# Binder edits against an SCP2 domain-containing protein

The target is an SCP2 domain-containing protein from Anaeromyxobacter; the sequence here may be only one domain of it.

Target sequence: MSTASYEALKKFFETSAAARKATRPLHDAAEVALQLDGGPAHFKVEGGKAQVHEGPAVNPDFTLHLPDGAVKRITSLPSDDVGEFGVEFFKLVLEKDPALKARVKIDAPTGQLLSHGYLSVLAQGGMKVTWWLLKNGVKNPKAAIDRLRHG

Starting binder sequence: NVLPAMYIILSEIVDDEELNNALQKALEDTVKGGMSKKTKKRVLKALKKVGIDKIYKKVSKYFNKKQRKEFKKQLKEFLKILKQ

Co-folded model of the target and the binder:
Amino acid sequence: MSTASYEALKKFFETSAAARKATRPLHDAAEVALQLDGGPAHFKVEGGKAQVHEGPAVNPDFTLHLPDGAVKRITSLPSDDVGEFGVEFFKLVLEKDPALKARVKIDAPTGQLLSHGYLSVLAQGGMKVTWWLLKNGVKNPKAAIDRLRHG
Amino acid sequence: NVLPAMYIILSEIVDDEELNNALQKALEDTVKGGMSKKTKKRVLKALKKVGIDKIYKKVSKYFNKKQRKEFKKQLKEFLKILKQ
């Protein structure tokens, strides 16, 4: 089903400079499930290019739950910096308003995430995200990651 | 700064208790204004005890050639920071 949030997220992943930088090193097997208010969508890499399609992911590395408010915050952020988008995402994870609250579940084991190219994403934006999390009371990043595996 | 990436990779893939504890302290110090020389020495000692070559072997099996070059570059940068 095509919704405004789906179309905005598709446009963001397929055209924004930050999304292109983050997804360029990903393997063609990389896939992310997107649970949107209007129904399931998924991100894939096809021919070296980020693509967003309707429908559930087949073998997701991550599952992102994004209400319409979270999609708007992410797709409207005036930035080309992968780290700033990562910080915005985790601000939404810590949000209490359900209309804005994002959630992430890590579906794949660490070895698969590494082979799919996510180290480069971590290297591009992980410092800003890590500093922000540490300043905001998340003192053990490894424990935080382990928690995300349980959704 | 390569420290957060190194912390995640080494804690998940190498998972050595002494190294994990030293890296956790390094993260805490960095948030407070920077690693002390004592903390840098603790991390470096723990890395050497595990073995730099062993670390490369454990991590590299998940990477293709381009990814191995990037990890090697980041690890070299990290070691350089620890020796300052």
């Amino acid at each position: 089903m095509s919704t405004a949030s789906y179309e905005a997220l598709k446009k963001f992943f397929e055209t924004s400079a930050a999304a292109r930088k983050a997804t360029r090193p990903l393997h063609d097997a990389a896939e992310v499930a997107l649970q949107l208010d209007g129904g399931p969508a998924h991100f894939k890499v096809e021919g070296g290019k980020a693509q967003v399609h309707e429908g559930p992911a087949v073998n997701p590395d991550f599952t992102l739950h994004l209400p319409d408010g979270a999609v708007k915050r992410i797709t409207s952020l005036p930035s080309d910096d992968v780290g700033e988008f990562g910080v915005e995402f985790f601000k939404l994870v810590l949000e209490k308003d359900p209309a804005l609250k994002a959630r992430v579940k890590i579906d794949a084991p660490t070895g698969q995430l590494l082979s799919h190219g996510y180290l480069s994403v971590l290297a591009q934006g992980g410092m800003k995200v890590t500093w922000w999390l540490l300043k905001n009371g998340v003192k053990n990043p490894k424990a935080a990651i382990d928690r995300l595996r349980h959704g | 700064n390569v420290l957060p990436a190194m912390y995640i990779i080494l804690s998940e893939i190498v998972d050595d208790e002494e190294l994990n504890n030293a890296l956790q302290k390094a993260l805490e110090d960095t948030v407070k204004g920077g690693m002390s020389k004592k903390t840098k020495k603790r991390v470096l000692k723990a890395l050497k005890k595990v073995g730099i070559d062993k670390i490369y072997k454990k991590v590299s099996k998940y990477f293709n050639k381009k990814q191995r070059k990037e990890f090697k570059k980041q690890l070299k940068e990290f070691l350089k920071i620890l020796k300052q």

Nothing described here has been made or tested in a lab: the structures are computed models, and every effect on binding is a prediction.

## 1. A5W

The replacement A5W, in the binder's helix 1, is predicted to weaken binding, so the starting design remains the incumbent. A5 is a small side chain that makes only marginal contact with the target's L122. The model gives no trustworthy placement for W5, so its contacts can't be read. A likely reason for the fall is size: tryptophan is far bulkier than alanine, and the interface may have no room for it here.

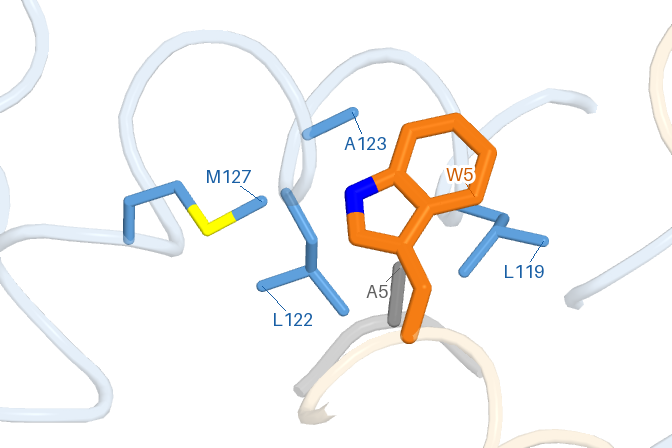
Close-up of A5W, with the old side chain in gray, the new one in orange and the target's L119, L122, A123 and M127 in blue. These views use one predicted model apiece and draw its polar contacts as dashes; some don't hold up in repeat predictions, and the text doesn't count them.

## 2. Y7K

Y7K, also in helix 1, lowers predicted affinity, and the incumbent stands. In the incumbent, Y7 hydrogen-bonds to the target's N140 and lies against its P141 and K142. No reliable position is predicted for K7. The replacement trades an aromatic ring for a positive charge close to the target's own lysine, K142, and repulsion between the two probably contributes.

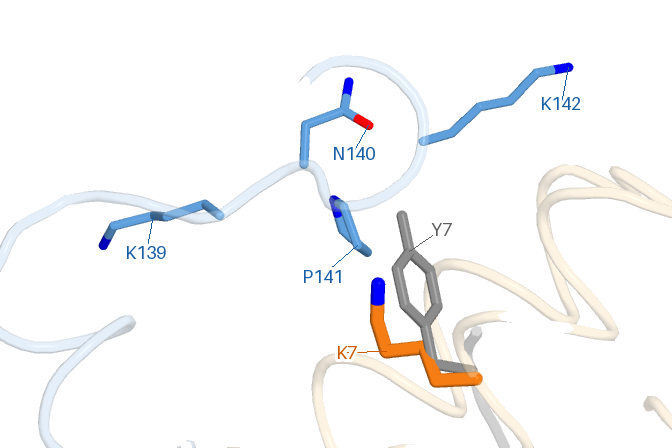
Close-up of Y7K with the target's K139, N140, P141 and K142.

## 3. E12R

Reversing the charge at helix 1 position 12, E12R, is predicted to weaken binding; the incumbent is kept. E12 forms a salt bridge with the target's K142 and a hydrogen bond to its T110, although it also sits near a like charge, D146. The model isn't sure where R12 goes. Losing the salt bridge and placing a positive charge near K142 is the plausible cause, and any attraction to D146 doesn't appear to make up for it.

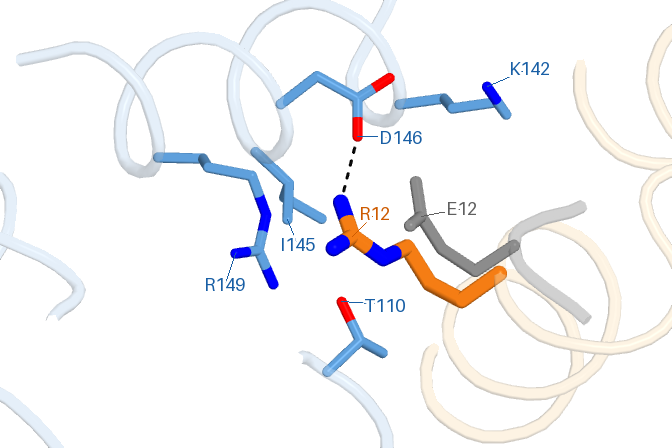
Close-up of E12R with the target's T110, K142, I145, D146 and R149.

## 4. P4H

For P4H, near the start of helix 1, predicted affinity falls and the incumbent is unchanged. P4 rests against the target's G126 and M127. The pose of H4 is too uncertain to say what replaces those contacts. Histidine is larger and more polar than proline, which probably suits the greasy side chain of M127 less well.

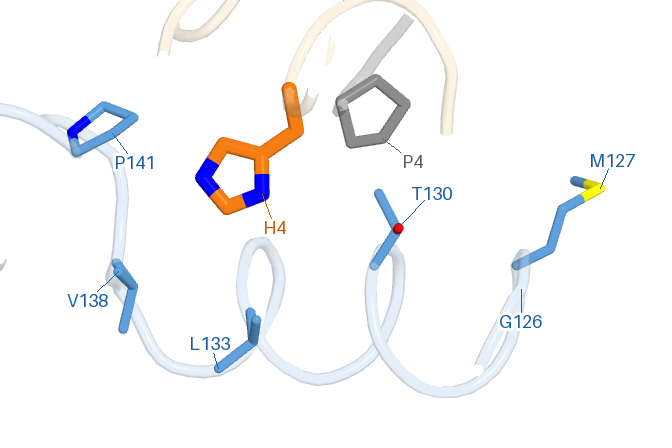
Close-up of P4H with the target's G126, M127, T130, L133, V138 and P141.

## 5. N1L + Y7W

This variant pairs N1L, in the loop at the binder's start, with Y7W in helix 1. The pair is predicted to weaken binding, and the incumbent carries on. N1 touches the target's M127, while Y7 hydrogen-bonds to N140 and packs against P141 and K142. Neither new side chain is placed with confidence. Tryptophan keeps an aromatic ring but lacks tyrosine's hydroxyl, which may cost the bond to N140. Because the two changes come together, the loss can't be assigned to either.

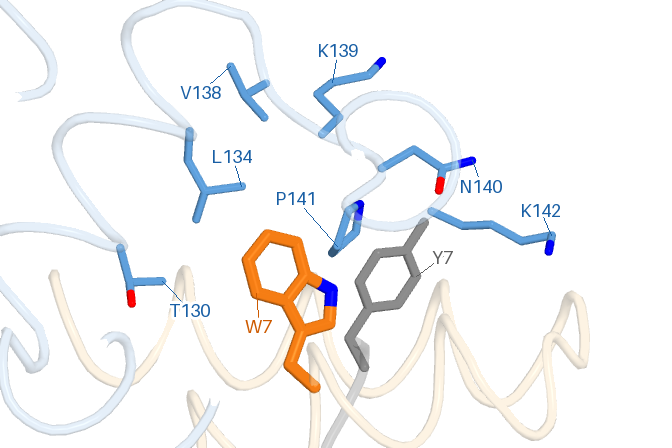
Close-up of Y7W with the target's T130, L134, V138, K139, N140, P141 and K142.

## 6. L27A + F71I

Here L27A, in helix 2, is combined with F71I, in helix 5. Predicted affinity falls, so the incumbent stays. L27 packs against the target's T130, whereas F71 only grazes L119. The model leaves both new side chains unresolved. Both replacements shrink a hydrophobic side chain, so lost contact area is a reasonable guess, but the share due to each is unknown.

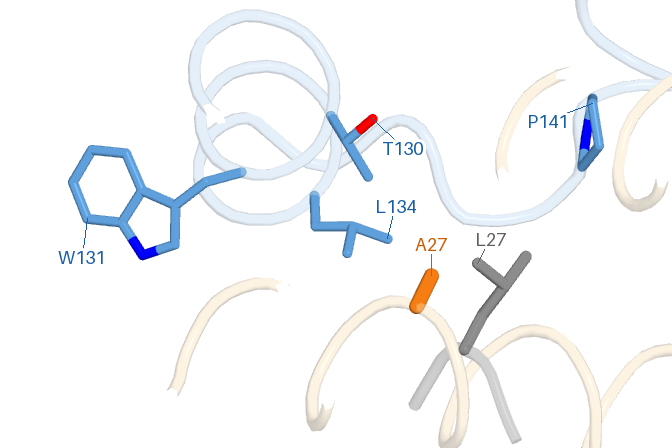
Close-up of L27A with the target's T130, W131, L134 and P141.

## 7. N1L + Y7F

N1L returns, this time with Y7F, and the combination is predicted to weaken binding. The incumbent is retained. Phenylalanine is tyrosine without its hydroxyl, so F7 can't make the side-chain hydrogen bond that Y7 makes to the target's N140. That may explain part of the fall. The poses of L1 and F7 are both uncertain, however, and N1L could be responsible for some or all of it.

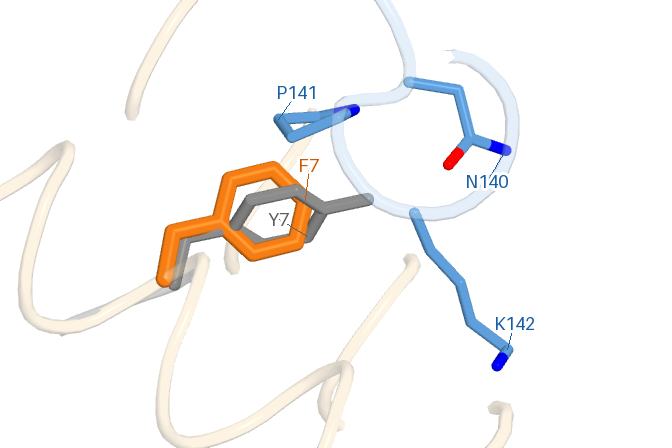
Close-up of Y7F with the target's N140, P141 and K142.

## 8. N1I

On its own, N1I lowers predicted affinity, and the incumbent holds its place. N1, in the opening loop, lies against the target's M127. One might expect a hydrophobic isoleucine to suit that methionine better than a polar asparagine does, but the model finds no dependable position for I1. The known contacts don't explain the result.

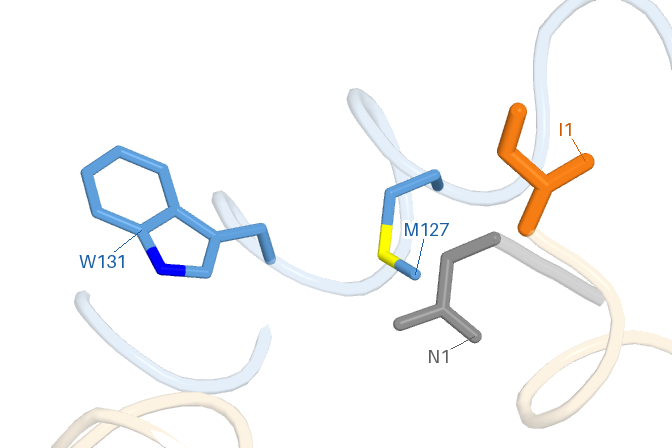
Close-up of N1I with the target's M127 and W131.

## 9. I9Y

I9Y, in the middle of helix 1, is predicted to strengthen binding by a large margin, and it becomes the new incumbent. I9 touches only the target's L119. Y9 keeps that contact, adds S120 and A123, and hydrogen-bonds to S120. Tyrosine's ring offers more surface than isoleucine, and its hydroxyl adds polar bonding, which probably helps.

The whole binder also shifts on the target, so Y9's own contacts may not account for all of the gain. Y7 now meets T130 and E12 meets L119, while Y7 and S11 both leave K142. I8 exchanges I145 for A123.

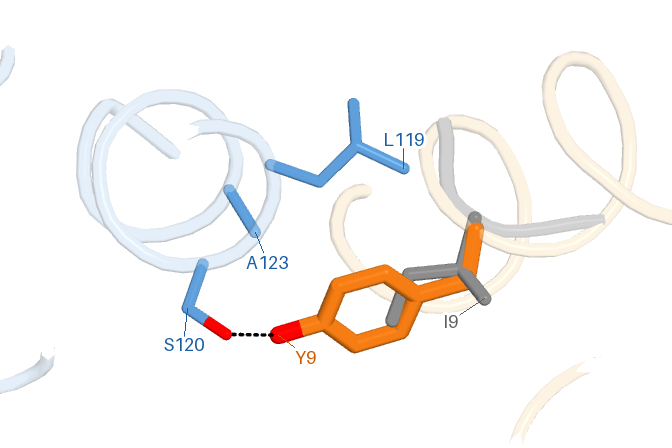
Close-up of I9Y, with the old binder laid onto the new pose, and the target's L119, S120 and A123.

## 10. P4Y

With P4Y, predicted affinity falls sharply; the I9Y design remains the incumbent. P4 still sits against the target's G126 and M127 in the shifted pose. No position for Y4 can be trusted. Tyrosine is much larger than proline, so crowding is the likeliest explanation, though the model doesn't show it directly.

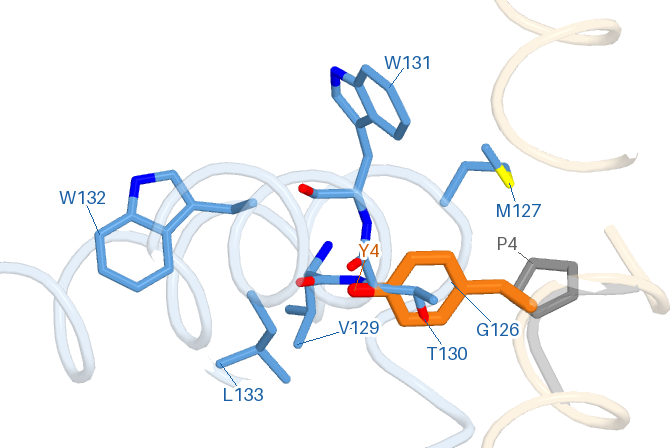
Close-up of P4Y, with the variant laid onto the earlier design's pose, and the target's G126, M127, V129, T130, W131, W132 and L133.

## 11. L27D

L27D, in helix 2, is predicted to weaken binding severely, leaving the incumbent as it was. In the current pose L27 packs against the target's M127, T130 and L134. The placement of D27 is unclear, but the chemistry is unfavorable: aspartate brings a negative charge to a spot lined by two hydrophobic side chains, M127 and L134, and offers little to replace leucine's greasy contact.

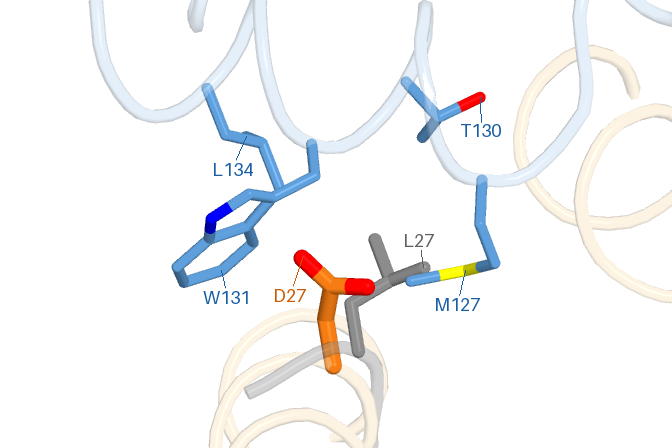
Close-up of L27D, with the variant laid onto the earlier design's pose, and the target's M127, T130, W131 and L134.

## 12. A5S

A5S leaves predicted affinity essentially unchanged, and the incumbent is not replaced. A5 has only a glancing contact with the target's A123, and S5 has the same one. Serine is nearly as small as alanine, so it probably fits without disturbing its surroundings, and its hydroxyl finds no partner on the target.

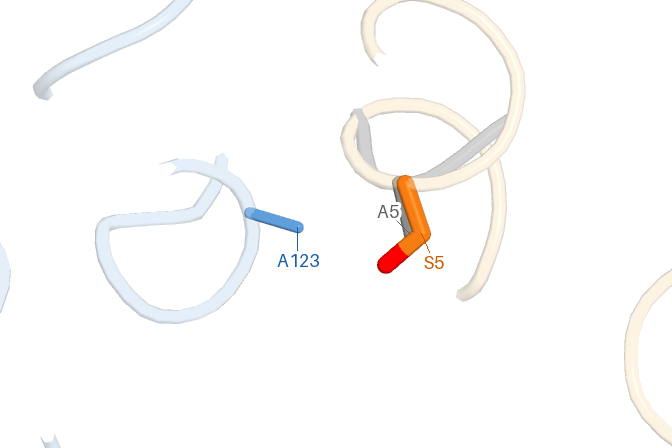
Close-up of A5S with the target's A123.

## 13. Q24V + L27V

Two helix 2 positions change together, Q24V and L27V. Predicted affinity rises, and this variant becomes the incumbent. V24 packs against the target's L134 just as Q24 did, but with a hydrophobic side chain in place of a polar one, which may be the better match. V27 keeps T130 and L134 but gives up M127. Elsewhere, S11 gains P141. The contacts don't show which replacement matters more.

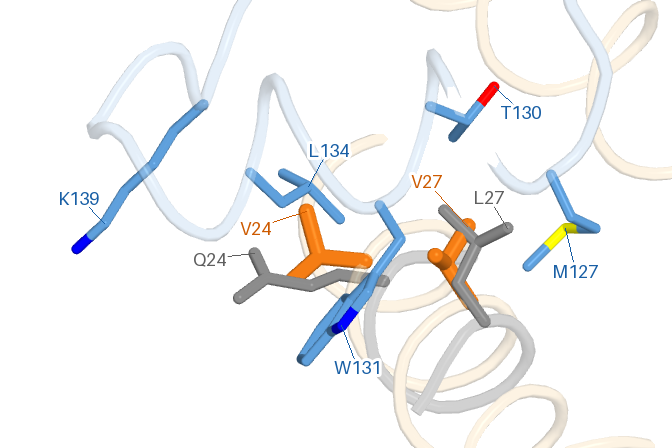
Close-up of L27V and Q24V with the target's M127, T130, W131, L134 and K139.

## 14. I8Y

The helix 1 replacement I8Y is predicted to strengthen binding further, and it is carried forward as the incumbent. I8 packs against the target's L119 and L122. Y8 keeps both, adds A123 and T130, and hydrogen-bonds to T130. As a larger side chain with a hydroxyl, tyrosine can plausibly supply both kinds of contact.

There are trades nearby. L3 and V27 now reach M127 and E12 reaches I145, but Y7 loses L134, and Y9 no longer packs on S120 or A123.

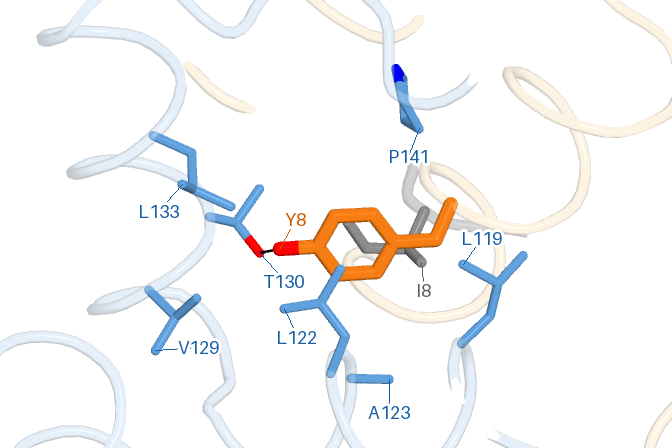
Close-up of I8Y with the target's L119, L122, A123, V129, T130, L133 and P141.

## 15. F63S

F63S, in a loop, makes almost no difference to predicted affinity, so the incumbent stays. F63 only skims the target's L114, and S63 has no lasting contact at all. With so little contact to begin with, there was probably little to lose. Small changes around it, such as N64 meeting H27 while Q67 loses its hydrogen bond to the backbone of S115, seem to balance out.

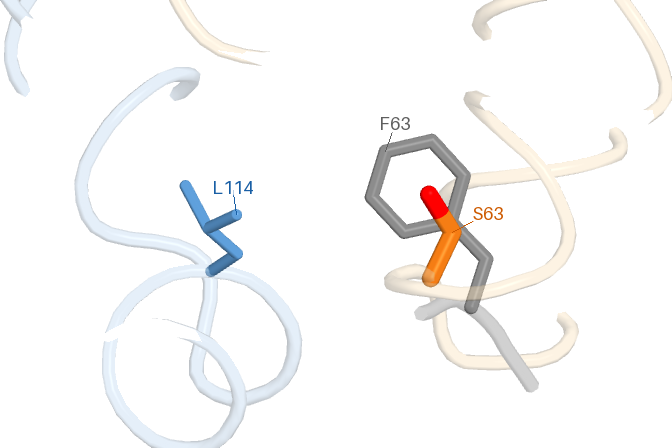
Close-up of F63S with the target's L114.

## 16. E12D + V27I

E12D in helix 1 joins V27I in helix 2, and the pair is predicted to weaken binding. The incumbent remains. D12 keeps L119, P141 and the hydrogen bond to the backbone of K142, but loses its packing on K142 and I145; aspartate's shorter side chain is a likely reason. I27 touches the same three target residues as V27: M127, T130 and L134. Contacts from L3 to M127 and D15 to K142 also disappear. The contacts point toward E12D, but the pairing leaves that unproven.

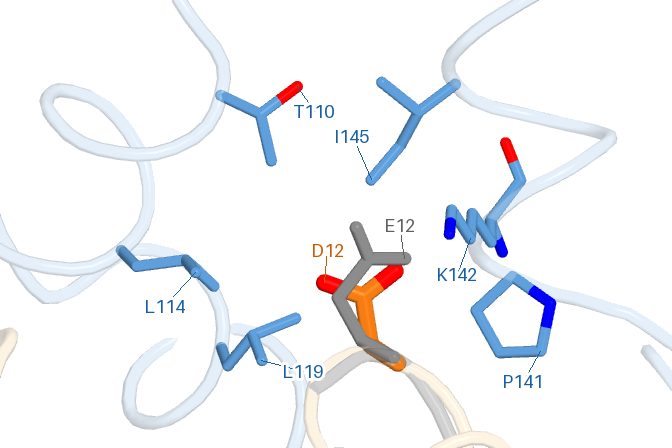
Close-up of E12D with the target's T110, L114, L119, P141, K142 and I145.

## 17. P4A + Y9Q

P4A and Y9Q, both in helix 1, are made together, and predicted affinity falls. The incumbent is kept. A4 holds on to the target's A123 and G126 but loses M127, as might be expected of a smaller side chain. Q9 still packs on L119 and hydrogen-bonds to S120, so its listed contacts match those of Y9, though it lacks an aromatic ring. Which replacement does the damage can't be separated.

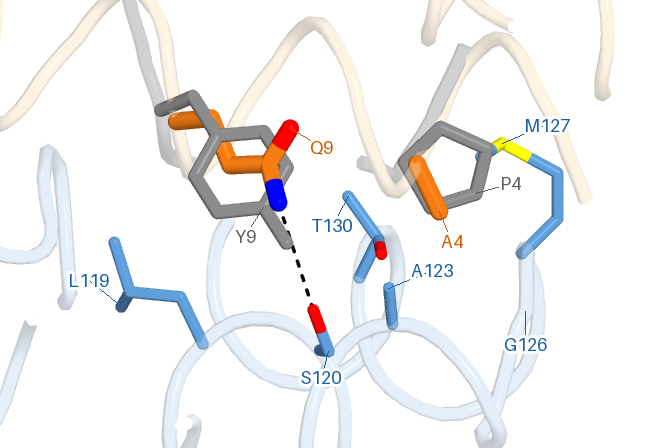
Close-up of P4A and Y9Q with the target's L119, S120, A123, G126, M127 and T130.

## The best design

The best design is the I8Y variant, which also carries I9Y, Q24V and L27V. Its predicted binding is far stronger than that of the starting design.

Final binder sequence: NVLPAMYYYLSEIVDDEELNNALVKAVEDTVKGGMSKKTKKRVLKALKKVGIDKIYKKVSKYFNKKQRKEFKKQLKEFLKILKQ

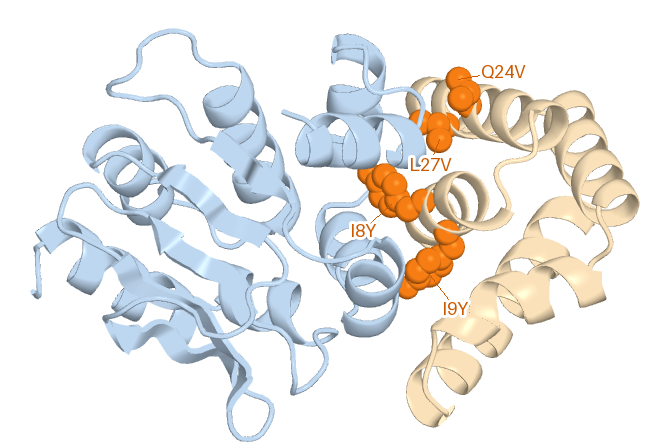
The whole final complex, with the target in pale blue, the binder in pale orange and the side chains that differ from the start as orange spheres.

## What this target wants from a binder

The predictions favor a helix 1 rich in tyrosine. Y8 and Y9 lie along the target's L119, L122, A123 and T130, and they hydrogen-bond to T130 and S120. The evidence is clearest for these two, since I8Y and I9Y were each tried alone. Y7 also looks worth keeping: lysine does worse there, as do tryptophan and phenylalanine, though those two were only tried alongside N1L.

Position 4 favors proline against G126 and M127. Histidine and especially tyrosine are predicted to hurt, and alanine did no better in a paired variant. Position 5 should stay small: serine is tolerated, tryptophan is not. At position 12, glutamate suits the neighborhood of K142. Arginine is unfavorable, and aspartate is doubtful because it came with V27I.

In helix 2, position 27 calls for a hydrophobic side chain facing M127, T130 and L134. Aspartate is the replacement to avoid. Valine works together with V24, while alanine and isoleucine appeared only in weaker pairs. Position 63 seems free to vary, and N1 is best left alone, for reasons the contacts don't reveal.